# Substitutions in a nanobody against a MerR family regulator

The target is a bacterial MerR family transcriptional regulator.

Target sequence: MDKSKEPVYLISVTARLLGVHPRTLRIYEEWGLVTPKRIGNRRFYSEEDLEKLRLITCLTSKVGMSLAGVKLILRLEEELSSQDMGDVFIDILKEILENF

Starting nanobody, numbered sequentially along the chain: QVQLVESGGGSVQAGGSLRLSCAASGVTSSINAMGWFRQAPGKQREFVAAIRSKSGKTYYADSVKGRFTITRDNAKNTMYLQMDSLKPEDTAVYYCNAYARKGFLSFADYWGQGTQVTVSS

A model of the two together, with the target as the first chain:
Amino acid sequence: MDKSKEPVYLISVTARLLGVHPRTLRIYEEWGLVTPKRIGNRRFYSEEDLEKLRLITCLTSKVGMSLAGVKLILRLEEELSSQDMGDVFIDILKEILENF
Amino acid sequence: QVQLVESGGGSVQAGGSLRLSCAASGVTSSINAMGWFRQAPGKQREFVAAIRSKSGKTYYADSVKGRFTITRDNAKNTMYLQMDSLKPEDTAVYYCNAYARKGFLSFADYWGQGTQVTVSS
Repeated sequence: MDKSKEPVYLISVTARLLGVHPRTLRIYEEWGLVTPKRIGNRRFYSEEDLEKLRLITCLTSKVGMSLAGVKLILRLEEELSSQDMGDVFIDILKEILENF
Repeated sequence: QVQLVESGGGSVQAGGSLRLSCAASGVTSSINAMGWFRQAPGKQREFVAAIRSKSGKTYYADSVKGRFTITRDNAKNTMYLQMDSLKPEDTAVYYCNAYARKGFLSFADYWGQGTQVTVSS
């Protein structure tokens, strides 16, 4: 069972863990960057979602990247992962971001 | 969240052949690469061969290149190591390995229990 995909975090908890306002997470959803699971009228995020959101917030806050730029980075990750290169891409990206 | 089960080990005379199998289960879609390592008595575990899940690109240790062939059946989530022209120095416990995505930013190695290969002269 892949527990990293289970929706366990409310949007308010997720926002607190990331140091952003919940409105920011709703904007990311509108841009198609991360889509939480809706249970009733509430948004729930998984551990995998939280990891993705950590990257997104790093790119926007630390690097100053526009959401359009973030979308491009995520599309690149998706494409490289489809070619067995996701691990290489993530390792290189982490190393680059550590020096910002 | 990946489990690996090896089979096919045994005893063979030098010059002979064996075929190892490794069946993967669990979150197998997360596996980026699979491979074989081996450990002889009194030695460190060493790389033998690996294969990337989608591209199928293969990698071999110099000591086995030309004699061993790694293949994968994606439909069965099973990897094979065909070992030909076996030598006594190939005697070791062979471990199946999978390198799999654990989260969006993280990857981990998973290991089987090992299977003994003994090559006598």

All structures and outcomes here are computed, and none is measured.

## V27T + L105Y

Problem: Binder V27 in CDR1 grazes target M1. L105 in CDR3 lies against target E51, I90 and K94, with backbone hydrogen bonds to E51 and K94. If V27T + L105Y were the only changes, would predicted binding remain the same?

Solution: No, it is predicted to decrease, so the starting design remains the parent sequence, the best so far. The variant has no reliable pose. Tyrosine may fit leucine's site poorly, but neither substitution is tested alone.

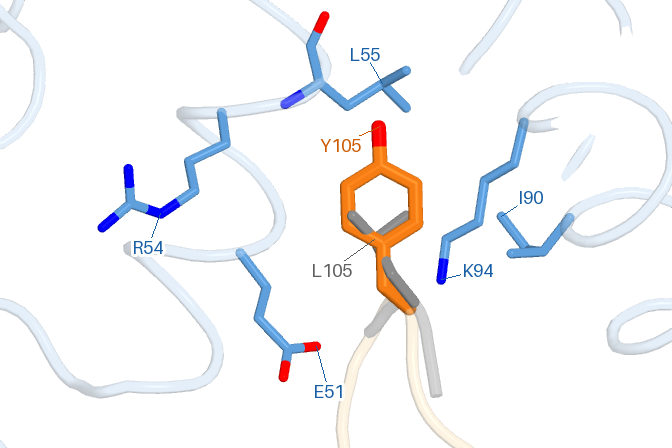
L105Y near target E51, I90 and K94, with the old side chain gray, the new one orange and target residues blue. Here and below, any dashes link polar atoms that lie close in one sampled model; only those that persist from model to model count as bonds in the text.

## V27K + K54Q + F104E

Problem: Binder V27 grazes target M1, and K54 in CDR2 contacts target S82 and D84. F104 in CDR3 rests on the target's helical residues E51, K52, L55 and E77. Does V27K + K54Q + F104E outperform the parent sequence?

Solution: No, it is predicted to underperform, and its placement is uncertain. Glutamate at 104 could be repelled by target E51 and E77, although the other substitutions may contribute.

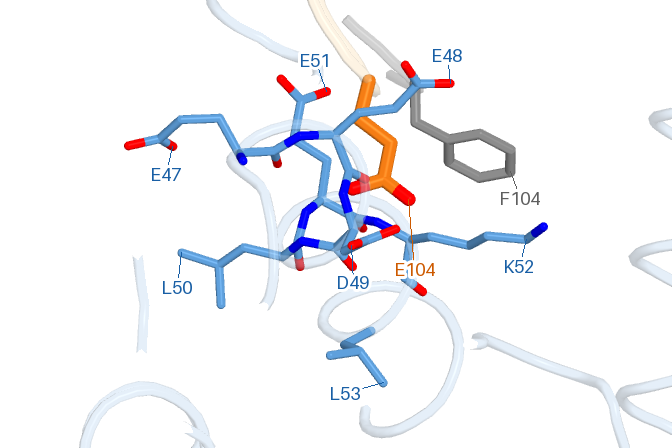
F104E laid onto the earlier design's pose, near target E48, E51 and K52.

## N32K + S106K + F107W

Problem: Binder N32 in CDR1 brushes target D84 and D87. In CDR3, S106 brushes target E51, and F107 covers target G86, D87 and I90. Following N32K + S106K + F107W, how does binding compare with the parent sequence?

Solution: Predicted binding is worse, with no dependable pose. Tryptophan may be too bulky, or the lysines poorly placed despite the nearby acids.

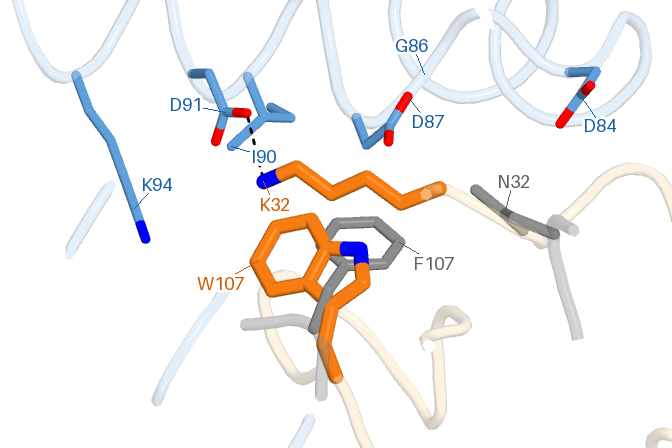
F107W and N32K near target D84, G86, D87 and I90.

## D109N

Problem: Binder D109 in CDR3 has no lasting contact with the target. If D109N were the only difference, would predicted binding remain the same?

Solution: No, it is predicted to decrease, and no clear pose emerges. The contacts do not explain why removing this charge hurts.

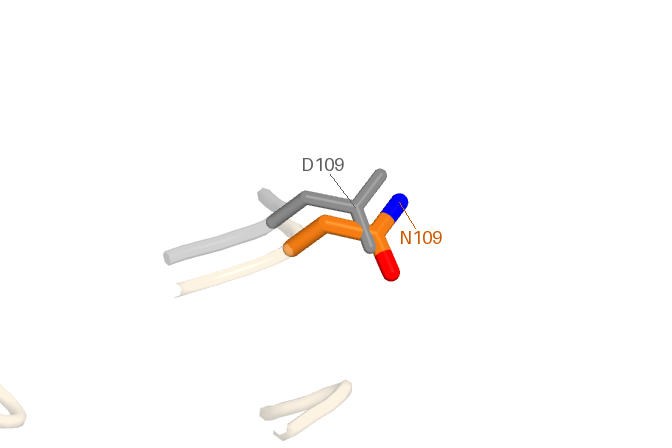
D109N, with no target residue close enough to draw.

## F104Y

Problem: Binder F104 lies against target E51, K52, L55 and E77, and its backbone hydrogen-bonds to E51. Does F104Y, which adds a hydroxyl to the ring, outperform the parent sequence?

Solution: Yes, it is predicted to bind better and becomes the parent sequence. Y104 keeps these contacts except the one with target L55. The hydroxyl may suit the charged surroundings, but no new bond accounts for the gain.

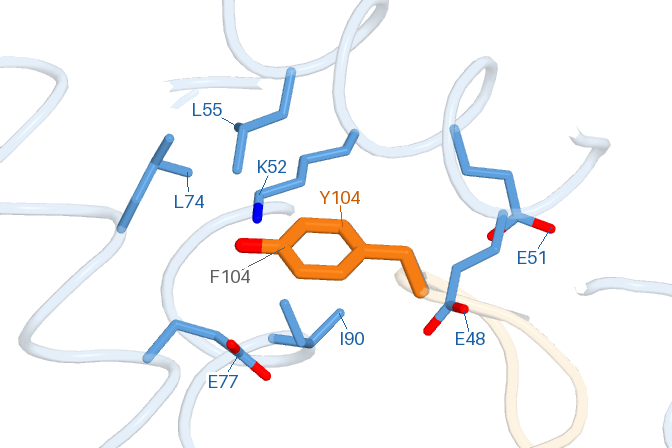
F104Y near target E51, K52, L55 and E77.

## R52A

Problem: Binder R52 in CDR2 forms a salt bridge with target D87 and hydrogen-bonds to the backbone of D84 in a target loop. Following R52A, how does binding compare with the parent sequence?

Solution: Predicted binding is far worse, and the variant cannot be placed reliably. Alanine's methyl group can make neither interaction, which suggests that arginine anchors CDR2 to this acidic patch.

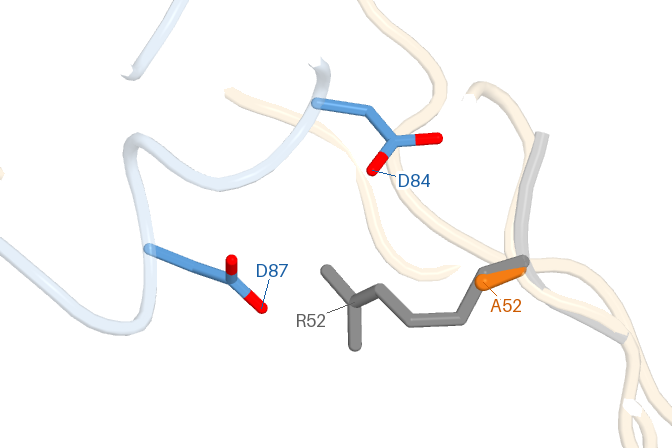
R52A laid onto the earlier design's pose, near target D84 and D87.

## S53K + K54Y

Problem: In CDR2, binder S53 and K54 both make backbone hydrogen bonds to target D84. K54 also rests against target Q83 and D84 and bonds to the backbone of S82. With only S53K + K54Y changed, would predicted binding remain the same?

Solution: No, it is predicted to fall sharply, leaving no trustworthy pose. Two bulkier side chains may disturb the backbone's fit around target D84, though their effects cannot be separated.

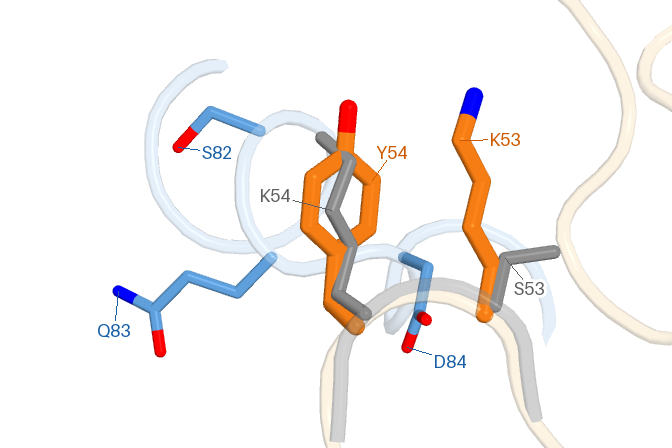
S53K and K54Y laid onto the earlier design's pose, near target S82, Q83 and D84.

## Y99R + S106T

Problem: In CDR3, binder Y99 leans on target D87, and S106 skims target E51. Does Y99R + S106T outperform the parent sequence?

Solution: Yes, it is predicted to outperform, and both substitutions carry forward. R99 still leans on target D87 and adds salt bridges with D87 and D91, while T106 only skims target E51. Pairing arginine with two acids a helical turn apart is the likelier explanation, but no variant isolates it.

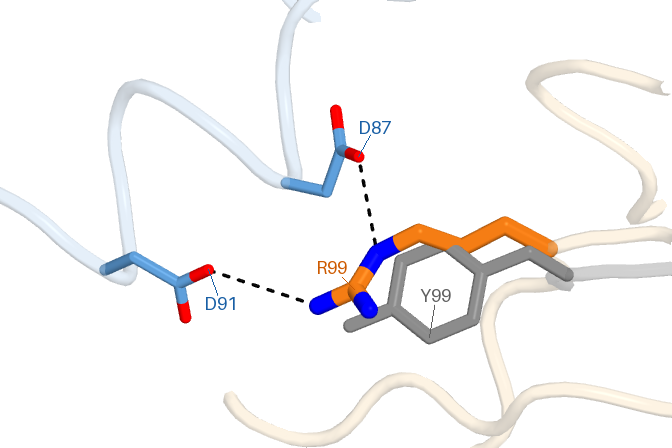
Y99R near target D87 and D91.

## G103N + D109N

Problem: In CDR3, binder G103 lightly touches target E51, and D109 has no stable target partner. Following G103N + D109N, how does binding compare with the parent sequence?

Solution: Predicted binding is comparable, so the parent sequence stays. N103 rests against target E51 and hydrogen-bonds to it, while N109 finds no partner. The new bond may be worth little, or D109N may offset it.

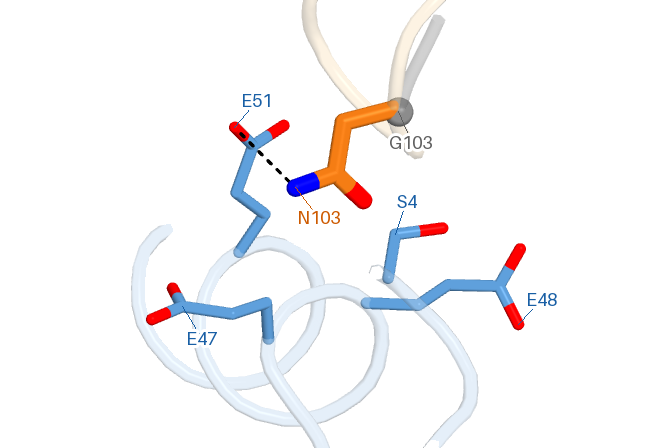
G103N near target S4, E47, E48 and E51.

## G103N

Problem: Binder G103 has no side chain and only grazes target E51. If G103N were the only difference, would predicted binding remain the same?

Solution: Yes, it is predicted to stay about the same, and the substitution is not kept. N103 again contacts and hydrogen-bonds to target E51, so D109N probably hides no gain in the previous variant. An exposed hydrogen bond may merely replace one with water.

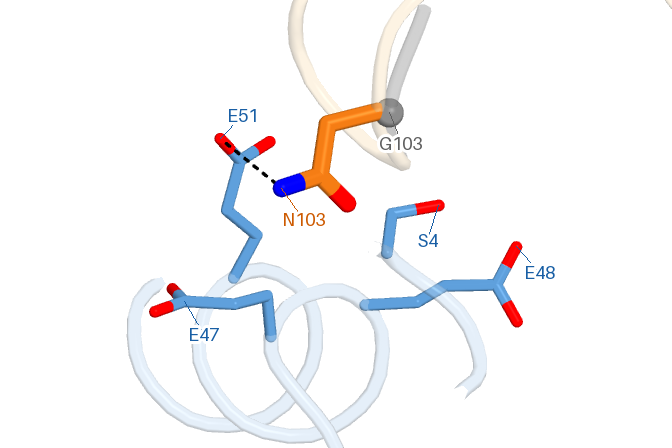
G103N beside target S4, E47, E48 and E51.

## F107M

Problem: The ring of binder F107 lies over G86, D87 and I90 on a target helix. Does F107M outperform the parent sequence?

Solution: No, it is predicted to underperform. M107 reaches target D87 and I90 but not G86, and binder L105 loses its packing against target E51 and I90. Binder R101 gains contact with target I90, and binder T106 gains a backbone hydrogen bond to target E51. In this sequence, those gains apparently do not repay the lost packing.

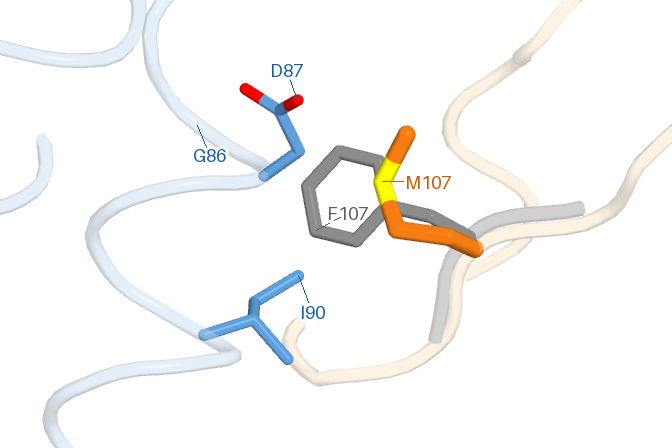
F107M near target G86, D87 and I90.

## A33I + G103N

Problem: Binder A33 in CDR1 makes no persistent target contact, and G103 grazes target E51. Following A33I + G103N, how does binding compare with the parent sequence?

Solution: Predicted binding is better, and both substitutions join the parent sequence. I33 just reaches target D87. N103 contacts and hydrogen-bonds to target E51, and now also bonds to the target backbone at E47 and E48. Since G103N alone is neutral, A33I appears to matter, by itself or in combination. Its bulk might help position CDR3.

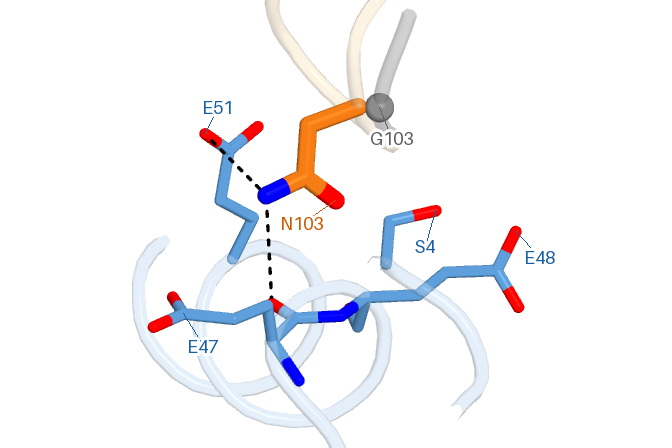
G103N with target S4, E47, E48 and E51.

## R52H + R101K + Y104G

Problem: Binder R52 engages target D84, M85 and D87. In CDR3, R101 forms a salt bridge with target E77 and a hydrogen bond with S81, while Y104 rests on target E51, K52 and E77. With only R52H + R101K + Y104G changed, would predicted binding remain the same?

Solution: No, it is predicted to drop steeply, with no convincing pose. Histidine is shorter than arginine and mostly uncharged, lysine offers fewer hydrogen bonds, and glycine removes the ring. Any of these could contribute.

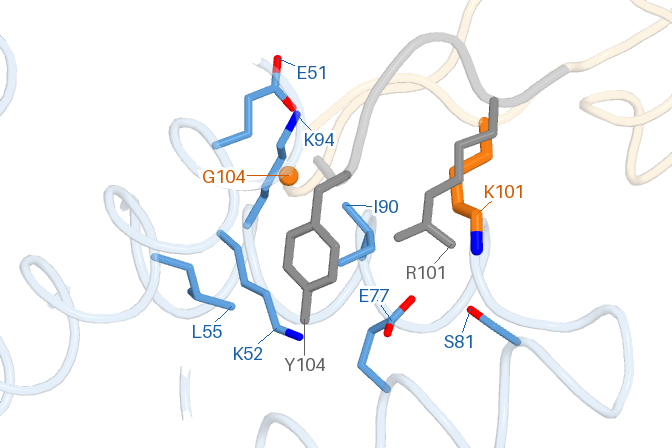
Y104G and R101K laid onto the earlier design's pose, near target E51, K52, E77 and S81.

## Y104F + F107M + D109N

Problem: Binder Y104 contacts target E51, K52 and E77, binder F107 covers target G86, D87 and I90, and binder D109 has no regular target contact. Does Y104F + F107M + D109N outperform the parent sequence?

Solution: Yes, it is predicted to bind better, and all three carry forward. F104 adds contacts with target L55 and I90, M107 keeps target D87 and I90, and N109 remains unengaged. Binder N32 now rests on target D87. Binder R52 trades packing against target D84 and M85 for a salt bridge with D84, and binder R99 loses packing against target D87 but keeps its salt bridges.

Singly, in earlier parent sequences, each of these residues fares worse than the one it now replaces. Their value therefore seems to depend on context. Perhaps flexible methionine lets F104 settle toward target I90.

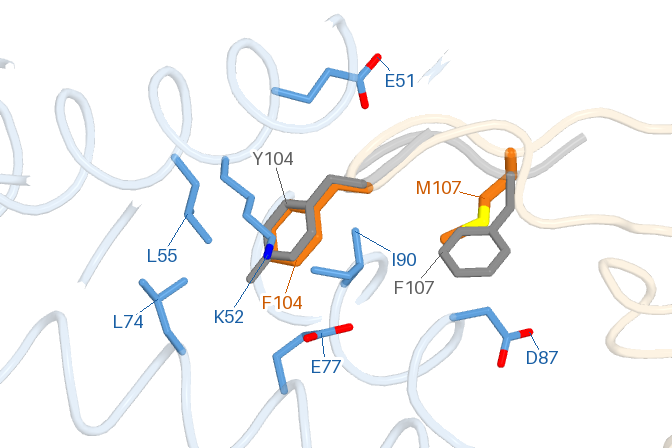
Y104F and F107M near target E51, L55, E77, D87 and I90.

## S55Y + F104R

Problem: Binder S55 in CDR2 makes a backbone hydrogen bond to target D84, and F104 sits among target E51, K52, L55, E77 and I90. Following S55Y + F104R, how does binding compare with the parent sequence?

Solution: Predicted binding is far worse, and the pose is unresolved. Despite the nearby acids, arginine may be a poor partner for nonpolar target L55 and I90. Tyrosine could also crowd CDR2.

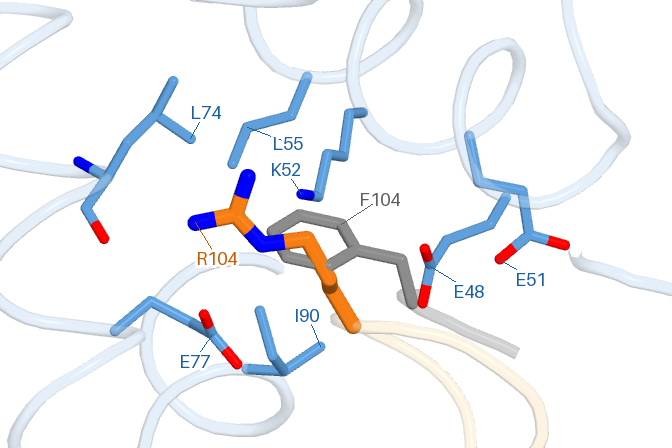
F104R laid onto the earlier design's pose, near target E51, L55, E77 and I90.

## S55R + L105E

Problem: Binder S55 bonds through its backbone to target D84. Binder L105 nestles against target E51, L55 and I90, with backbone hydrogen bonds to E51 and K94. If S55R + L105E were the only changes, would predicted binding remain the same?

Solution: No, a large decrease is predicted, without a reliable pose. Glutamate would bring negative charge onto a nonpolar patch beside target E51, which is probably costly. S55R may add to the loss.

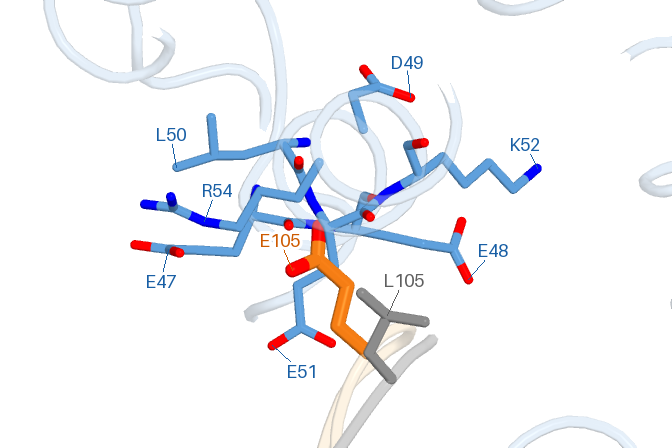
L105E laid onto the earlier design's pose, near target L50, E51 and R54.

## R52T + F104L

Problem: Binder R52 forms salt bridges with target D84 and D87, and F104 contacts target E51, K52, L55, E77 and I90. Does R52T + F104L outperform the parent sequence?

Solution: No, it is predicted to underperform by a wide margin, and its placement is uncertain. Threonine cannot form salt bridges, so the loss is consistent with R52A. Leucine may also fill the ring's site less well.

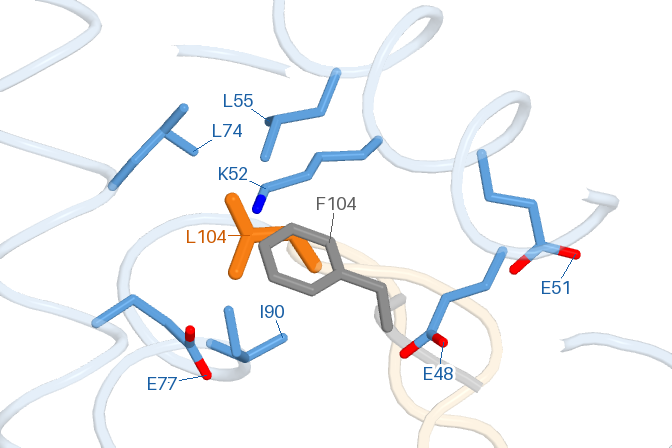
F104L near target E51, K52, L55, E77 and I90.

## What this target wants from a binder

The best design overall carries A33I + Y99R + G103N + S106T + F107M + D109N, with position 104 back at phenylalanine. It is predicted to bind far better than the starting nanobody, though confidence in its modelled interface is moderate.

Final sequence: QVQLVESGGGSVQAGGSLRLSCAASGVTSSINIMGWFRQAPGKQREFVAAIRSKSGKTYYADSVKGRFTITRDNAKNTMYLQMDSLKPEDTAVYYCNARARKNFLTMANYWGQGTQVTVSS

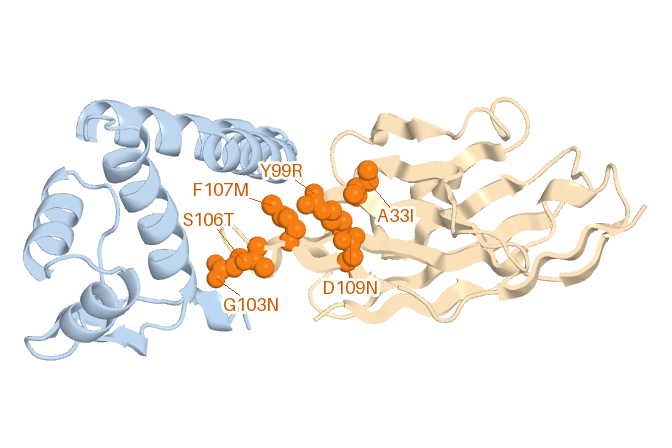
The whole final complex, with the target pale blue, the binder pale orange and side chains that differ from the start as orange spheres.

The predictions favor arginines that reach the target's acids: binder R52 for D84 and D87, binder R99 for D87 and D91, and binder R101 for E77. They also favor keeping binder K54 and S55, whose backbones hold target D84.

Around target L55 and I90, the predictions favor hydrophobic CDR3 side chains: an aromatic ring at 104, leucine at 105, and phenylalanine or methionine at 107, depending on the surrounding sequence. Binder residues 103 to 106 supply hydrogen bonds to target E51, although N103 brings no predicted gain alone and is favored together with I33.

The predictions argue against replacing binder R52. Variants with a charge at 104 or 105, no ring at 104, or added bulk at binder positions 53 to 55 also fare poorly, though each carries several substitutions, so these warnings are less certain.